User: The target is a Bacillota [ribosomal protein bS18]-alanine N-acetyltransferase: MIFKEMKDTDLVRVLELEQACFKQPWLEKDCLYELNENPFSHGWILLDEDTIVGYAFLWETFEMAQLARIGVDPNLRKRGYGKELMMYLFDRAREVACEYMTLEVRASNEAALNLYQKMGFIQVNVSKSYYPDGEDAIVMTLAL

The starting design is a 64-residue minibinder: MTREERKAIARKYLDDEQFALLDRMNDLQLRSLVKFYEENRKEKGEGDEEFEWLVAAMVAPYAR

Predicted starting complex, target first:
Amino acid sequence: MIFKEMKDTDLVRVLELEQACFKQPWLEKDCLYELNENPFSHGWILLDEDTIVGYAFLWETFEMAQLARIGVDPNLRKRGYGKELMMYLFDRAREVACEYMTLEVRASNEAALNLYQKMGFIQVNVSKSYYPDGEDAIVMTLAL
Amino acid sequence: MTREERKAIARKYLDDEQFALLDRMNDLQLRSLVKFYEENRKEKGEGDEEFEWLVAAMVAPYAR
């Protein structure tokens, strides 16, 4: 397993994973904004045997790290890639002295909620009707 | 501090379009923004333009 900083040339595969992972995938312009225009955003890819199997966009805004996006190839789930990618992101945030990480997750996404809770995230809030279809987001934090 | 009190503090540095983006922030994100404001404003207001640029950059991702 190799972690690398995401580059524009990785986006063909990252966008394939976006479409496979999300009902409302980000568009190429959204990913390009994160890589080239958002000064707080860092894109990361996880490679296994030269194949991109996961990716993330992490915002580092002083004391707070935010997991803006994370995806793992749905055909390769339950192989520990999600956990490994998350642990890598914790290390990135710690290196720049972030004090905590936060994320939002669909209230209906029991698998993701369970994973985040096992990794030490705790629920701290609910953002009502956060998603376009009216679903609430659970806001979770992890002390770093 | 309440969410509305935090928005009132942030209002001082945002134009109307930027201010509207605060409604897309959860309470932790808004708290972090206001903490940044309070810490930087209390230290010394030199280069207010640079400070306003940073605040704008913190809200801009929510325009997507």

Where do they meet?

Reply: Mostly along the binder's third and fourth helices. Helix 3 and the loop before it lie against the target's Phe62, Glu63, Met64, Gln66, Glu104 and Val139. Helix 4 covers the target's Pro39, Phe40, Trp59 and Thr61, and the binder's tail reaches the target's acidic Asp30 and Glu34. All structures and outcomes here are computed predictions, with no experiment to confirm them.

User: Each round edits the best binder so far, the parent. What does L28F do?

Reply: Binder Leu28, in helix 3, only grazes the target's Met64, Tyr100, Thr102, Val124, Val139 and Thr141. The swap scores below the parent and is dropped. No reliable pose emerges, so contacts cannot explain why.

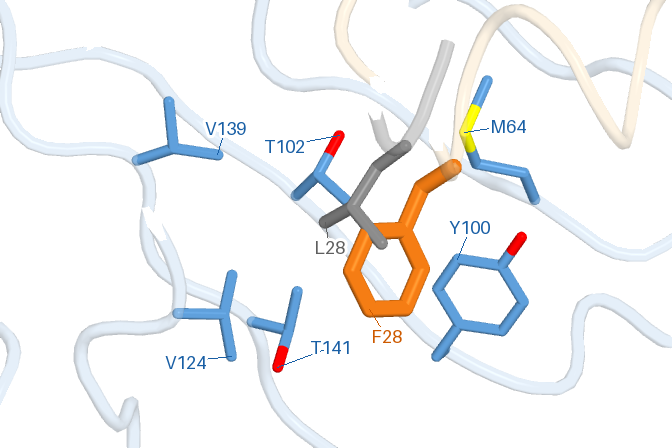
L28F beside target Met64, Tyr100, Val124 and Thr141, with the old side chain gray, the new one orange and target residues blue. Each close-up shows one of several predicted models, with close polar atoms joined by dashes; a bond that most other predictions lack is treated as absent in the text.

User: What about R64Y?

Reply: Arg64 ends the binder, resting on target Asp30 and Glu34 and forming a salt bridge with the latter. Predicted binding is far weaker, so arginine stays. The variant's placement is uncertain, but losing a positive charge beside acidic residues is a likely cost.

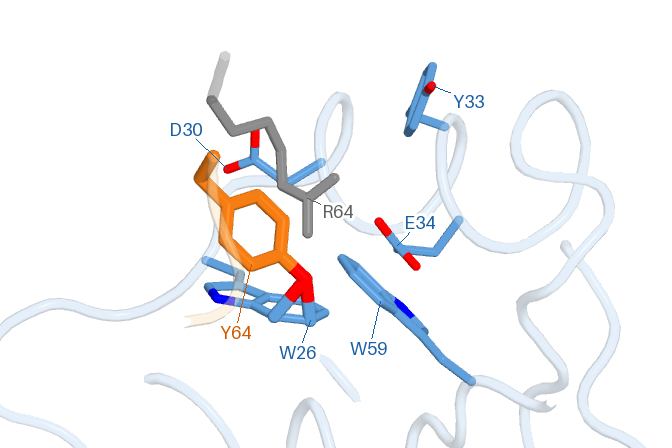
R64Y with target Trp26, Asp30 and Glu34.

User: And M58G?

Reply: Binder Met58, in helix 4, lies against target Phe40 and Thr61. This is a large predicted loss, and the parent stands. The model cannot settle on a pose. Glycine probably leaves that patch uncovered and may loosen the helix.

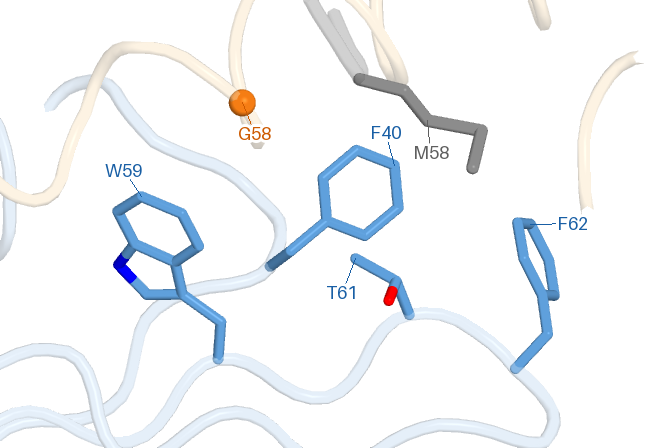
M58G laid onto the parent's pose, near target Phe40, Trp59, Thr61 and Phe62.

User: How does A60Q fare?

Reply: Ala60, in the binder's helix 4, just brushes target Tyr33. The variant scores above the parent and replaces it. Glutamine also makes only glancing contact with that ring, so the contacts leave the gain unexplained.

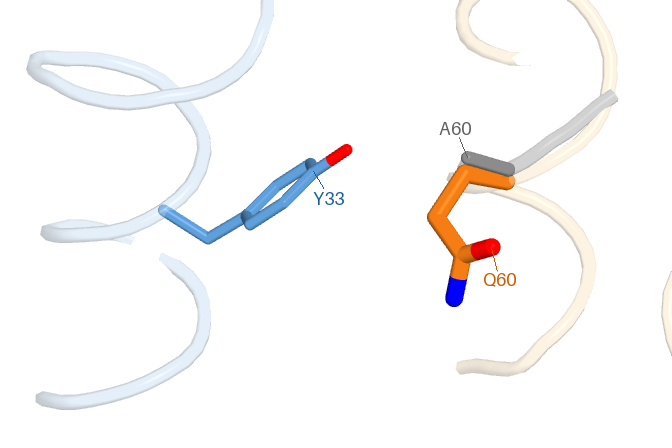
A60Q beside target Tyr33.

User: What happens with R24K+K35R?

Reply: Binder Arg24, in helix 2, has no consistent target contact, while Lys35, in helix 3, leans on target Glu63. Predicted binding is weaker, and neither swap is kept. The new Arg35 touches target Phe62 and Glu63 and forms a salt bridge with Glu99, while binder Phe36 shifts from target Phe62 to Phe40. That rearrangement may cost more than the bridge earns, though either swap could be responsible.

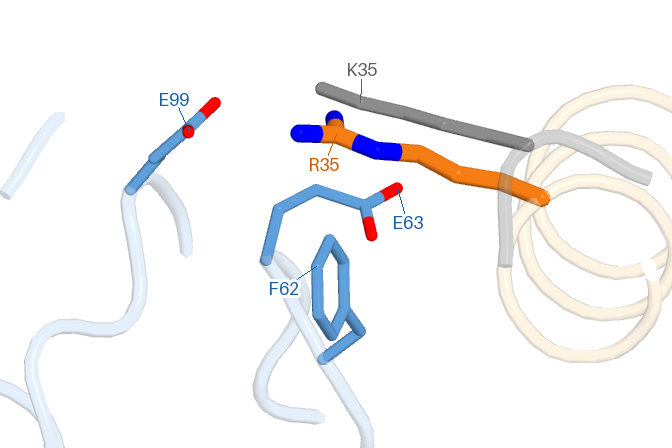
K35R with target Phe62, Glu63 and Glu99.

User: And S32N+R41P?

Reply: Both sit in the binder's helix 3. Ser32 hydrogen-bonds to target Glu63 and touches Met64, whereas binder Arg41 has no lasting partner on the target. The pair scores far below the parent and is discarded. There is no dependable pose. Proline tends to break helices, making it a suspect, but this round cannot separate the swaps.

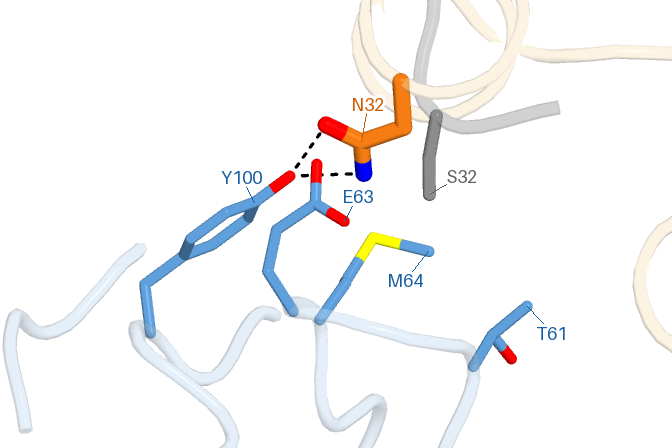
S32N near target Thr61, Glu63, Met64 and Tyr100.

User: What does Y62K do?

Reply: Binder Tyr62, in helix 4, rests against target Trp59 and hydrogen-bonds to Gln66. The swap brings a large predicted loss, so tyrosine remains. The variant cannot be placed reliably. Lysine presumably cannot replace a ring that offers both a broad face and a well-positioned hydroxyl.

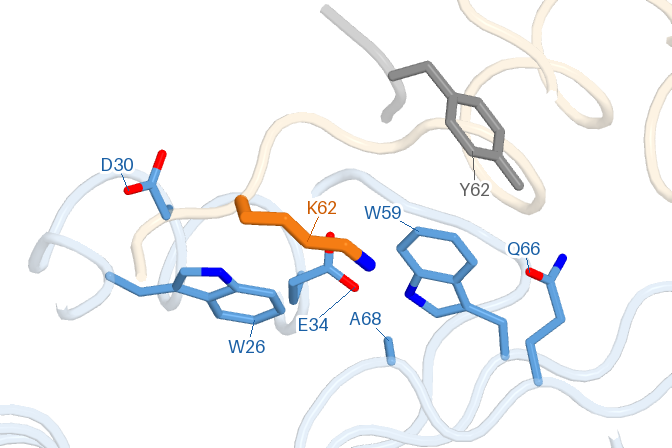
Y62K laid onto the parent's pose, with target Trp26, Glu34, Trp59 and Gln66.

User: How about K35G+P61G?

Reply: Binder Lys35 touches target Glu63, and binder Pro61, in helix 4, sits against target Trp59. Predicted binding is much weaker, leaving the parent in place. No trustworthy pose results. Glycines remove side-chain packing and make helices more flexible, and either effect could matter at either position.

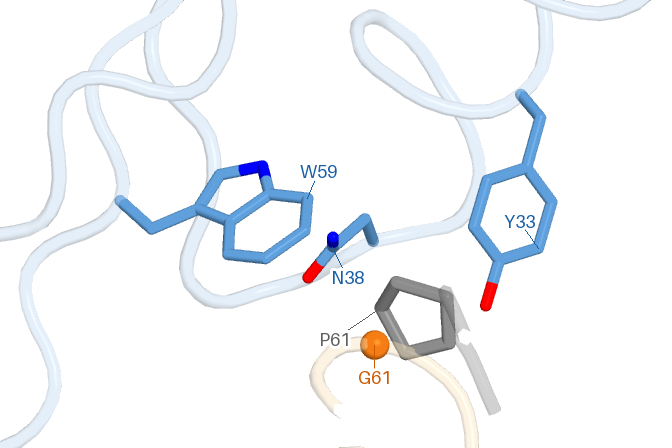
P61G beside target Tyr33, Asn38 and Trp59.

User: And S32F+L54Y?

Reply: Binder Ser32 hydrogen-bonds to target Glu63 and touches Met64, while binder Leu54, in helix 4, covers target Pro39 and Phe40. The combination scores below the parent and is set aside. The new Phe32 contacts target Glu63, Met64 and Tyr100 without the hydrogen bond, and Tyr54 keeps leucine's partners. Binder Lys35 gains a salt bridge to target Glu63, binder Gln60 settles on target Tyr33, and binder Arg64 hydrogen-bonds to the backbone of target Asp30. The lost bond or the added bulk may outweigh these new contacts.

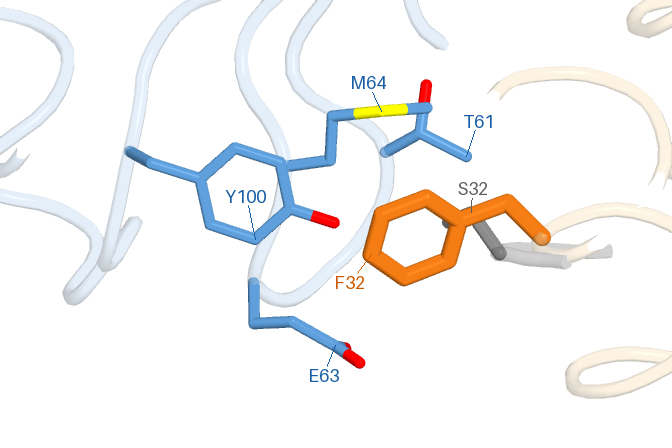
S32F with target Thr61, Glu63, Met64 and Tyr100.

User: What comes of E39K+N40T?

Reply: Neither Glu39 nor Asn40, in the binder's helix 3, holds a steady contact with the target. The result is a predicted gain, and both swaps are carried forward. Binder Lys39 now lies on target Phe62, binder Phe36 moves from that ring to target Phe40, and binder Thr40 stays unengaged. Lysine's long chain may suit the ring, and its charge the acidic surroundings, but neither swap is tested alone.

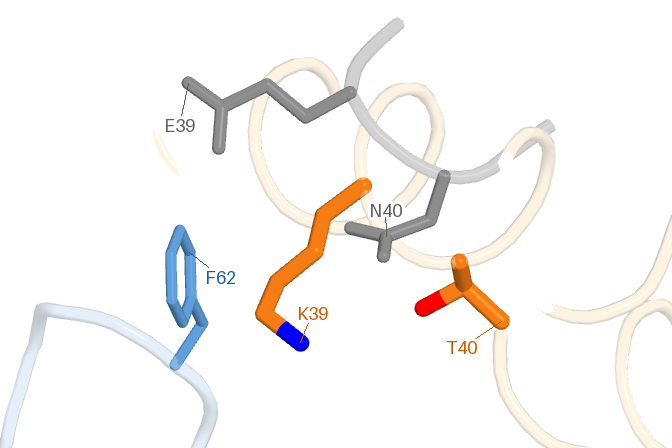
E39K+N40T with target Phe62.

User: What about S32K+F36L?

Reply: Binder Ser32 still meets target Glu63 and Met64, and binder Phe36, one turn along helix 3, rests on target Phe40. The variant scores far below the parent and is dropped. Its pose is unresolved. Crowding at position 32 or the loss of aromatic packing at 36 could each contribute.

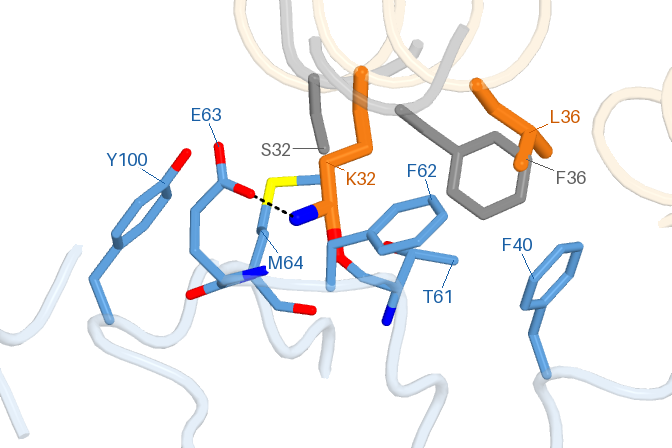
S32K+F36L near target Phe40, Phe62, Glu63 and Met64.

User: And S32N by itself?

Reply: This replaces the same binder serine, bonded to target Glu63 and touching Met64. Predicted binding is essentially unchanged, so the parent keeps serine. Asparagine hydrogen-bonds to target Thr61, including its backbone, and still touches Met64. Among other shifts, binder Lys35 forms a salt bridge with target Glu63, and binder Phe36 returns to target Phe62. One small polar residue apparently substitutes for another. That points to R41P as the trouble in S32N+R41P, although the parent has since changed.

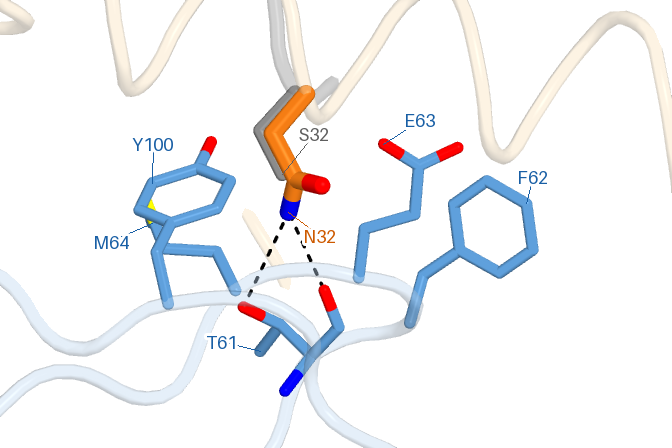
S32N with target Thr61, Phe62, Glu63 and Met64.

User: How does W53Y do?

Reply: Trp53, in the binder's helix 4, lies against target Pro39. Predicted binding is stronger, making this the new parent. Tyrosine keeps that contact, while binder Arg64 loses its packing against target Glu34. A smaller ring seems sufficient for the proline, but the contacts do not show why it is favored.

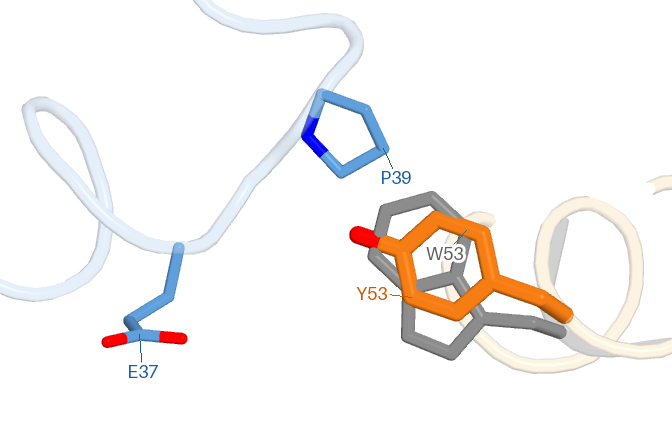
W53Y beside target Glu37 and Pro39.

User: And R64L?

Reply: In this parent, binder Arg64 rests on target Trp26 and Asp30 and forms salt bridges with Asp30 and Glu34. Leucine gives a predicted loss and is not kept. It only skims target Asp30, and binder Tyr62 loses its hold on target Trp59 and Gln66. Together with R64Y, this suggests that the acidic patch prefers a positive charge to neutral bulk.

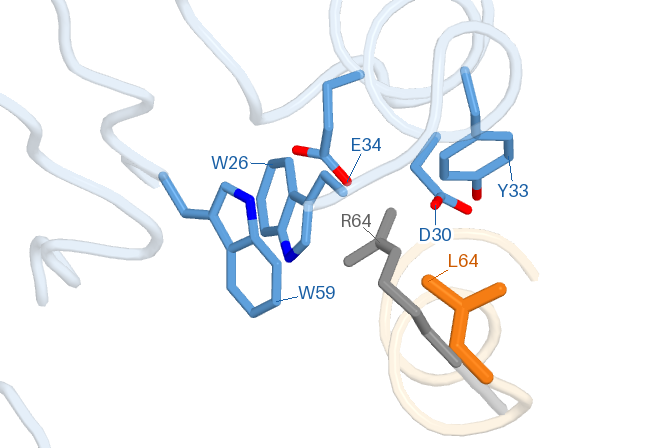
R64L with target Trp26, Asp30, Glu34 and Trp59.

User: What does N26M+P61N do?

Reply: Binder Asn26, in the loop before helix 3, hydrogen-bonds to target Glu104, and binder Pro61 sits on target Trp59. The pair scores far below the parent, which stands. The new Met26 touches target Glu104 and Val139 without that bond. Binder Asn61 hydrogen-bonds to target Asn38 and contacts Phe40 and Trp59. Other contacts shift too, notably binder Gln29 losing its bond to target Glu104. Depriving that acid of polar partners may be costly, though the proline swap could also contribute.

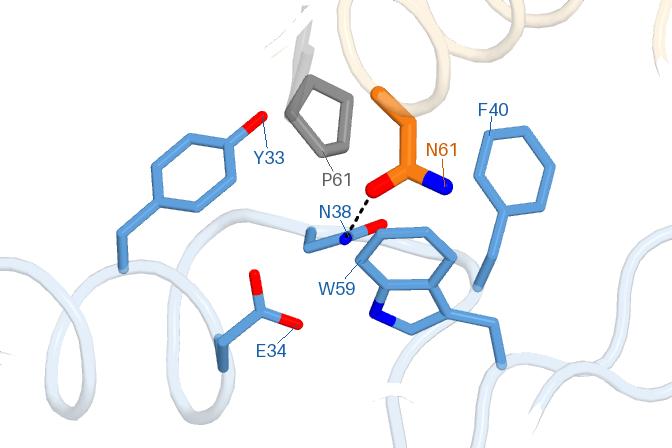
P61N near target Asn38, Phe40 and Trp59.

User: How about K35F?

Reply: Binder Lys35 leans on target Glu63. With phenylalanine, predicted binding is weaker, so lysine stays. The binder adopts a different pose, with the ring against target Glu99, Tyr100 and Ala143. The ring may draw it toward a less favorable arrangement overall.

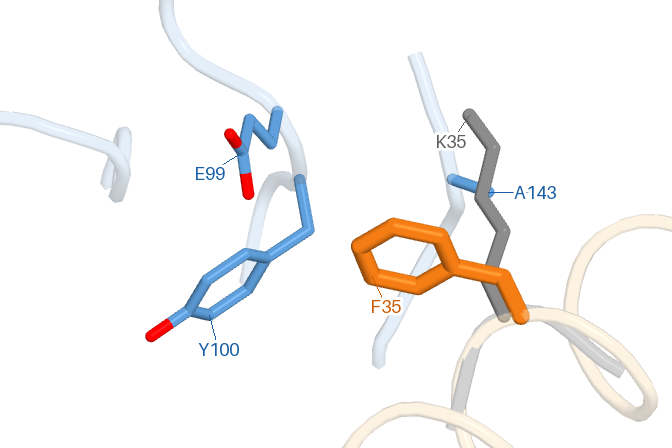
K35F with target Glu99, Tyr100 and Ala143, the old binder laid onto the new pose.

User: And L54F?

Reply: Binder Leu54 fits against target Pro39 and Phe40. The predicted loss is large, and leucine is retained. The model finds no convincing placement. Since L54Y also belongs to a losing variant, this spot may accommodate aromatic rings poorly.

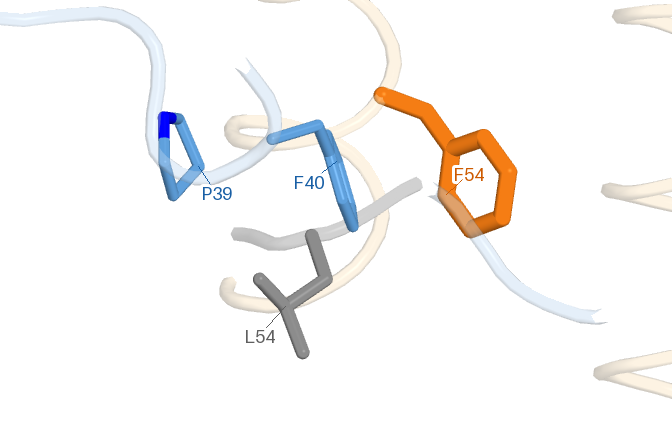
L54F laid onto the parent's pose, beside target Pro39 and Phe40.

User: What happens with L28W+M58Y?

Reply: Binder Leu28 lightly brushes the target surface around Tyr100, Val124 and Thr141, and binder Met58 covers target Phe40 and Thr61. The pair scores above the parent and is adopted. The new Trp28 packs against target Tyr100, Val124 and Thr141, while Tyr58 keeps methionine's partners. Binder Phe36 gains contact with target Thr61 and binder Gln60 with target Tyr33, though binder Gln29 loses its packing on target Gln66. Tryptophan may fill space that leucine leaves open. However, L28F alone is a predicted loss, so bulk is not a sufficient explanation, and the gain belongs to the pair.

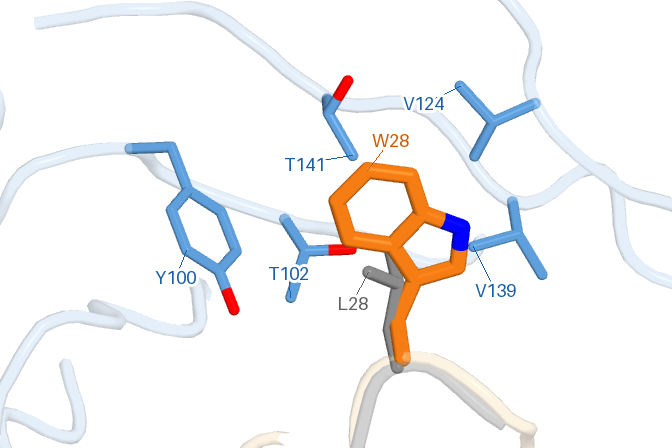
L28W with target Tyr100, Thr102, Val124, Val139 and Thr141.

User: Which design is best overall?

Reply: The one carrying L28W+E39K+N40T+W53Y+M58Y+A60Q, which scores far above the start and has a confidently predicted interface: MTREERKAIARKYLDDEQFALLDRMNDWQLRSLVKFYEKTRKEKGEGDEEFEYLVAAYVQPYAR

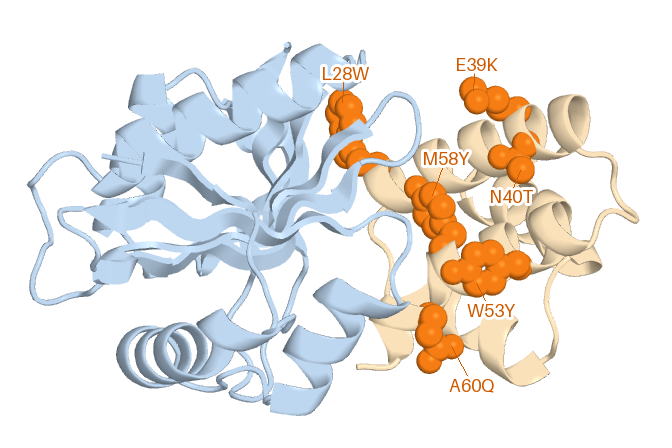
The final complex, with the target pale blue, the binder pale orange and side chains that differ from the start as orange spheres.

User: What does this target want from a binder?

Reply: The predictions favor hydrophobic cover for the target's Pro39, Phe40 and Trp59. The binder supplies it with aromatics at 36, 53 and 58, leucine at 54, alanine at 57, proline at 61 and tyrosine at 62, which also hydrogen-bonds to target Gln66. Binder Trp28 extends the cover to target Tyr100 and Val124, and binder Lys39 to target Phe62, though each is supported only as part of a pair.

Around that packing, they favor matched polar groups: binder Asn26 and Gln29 bonding to target Glu104, a small polar serine or asparagine at 32, lysine at 35 beside target Glu63, and arginine at 64 for target Asp30 and Glu34.

They disfavor phenylalanine at binder positions 28, 35 and 54, lysine at 62 and neutral replacements at 64. Glycine at helical contact positions, a new proline in helix 3 and bulky residues at 32 also look unfavorable, although most of that evidence comes from paired swaps.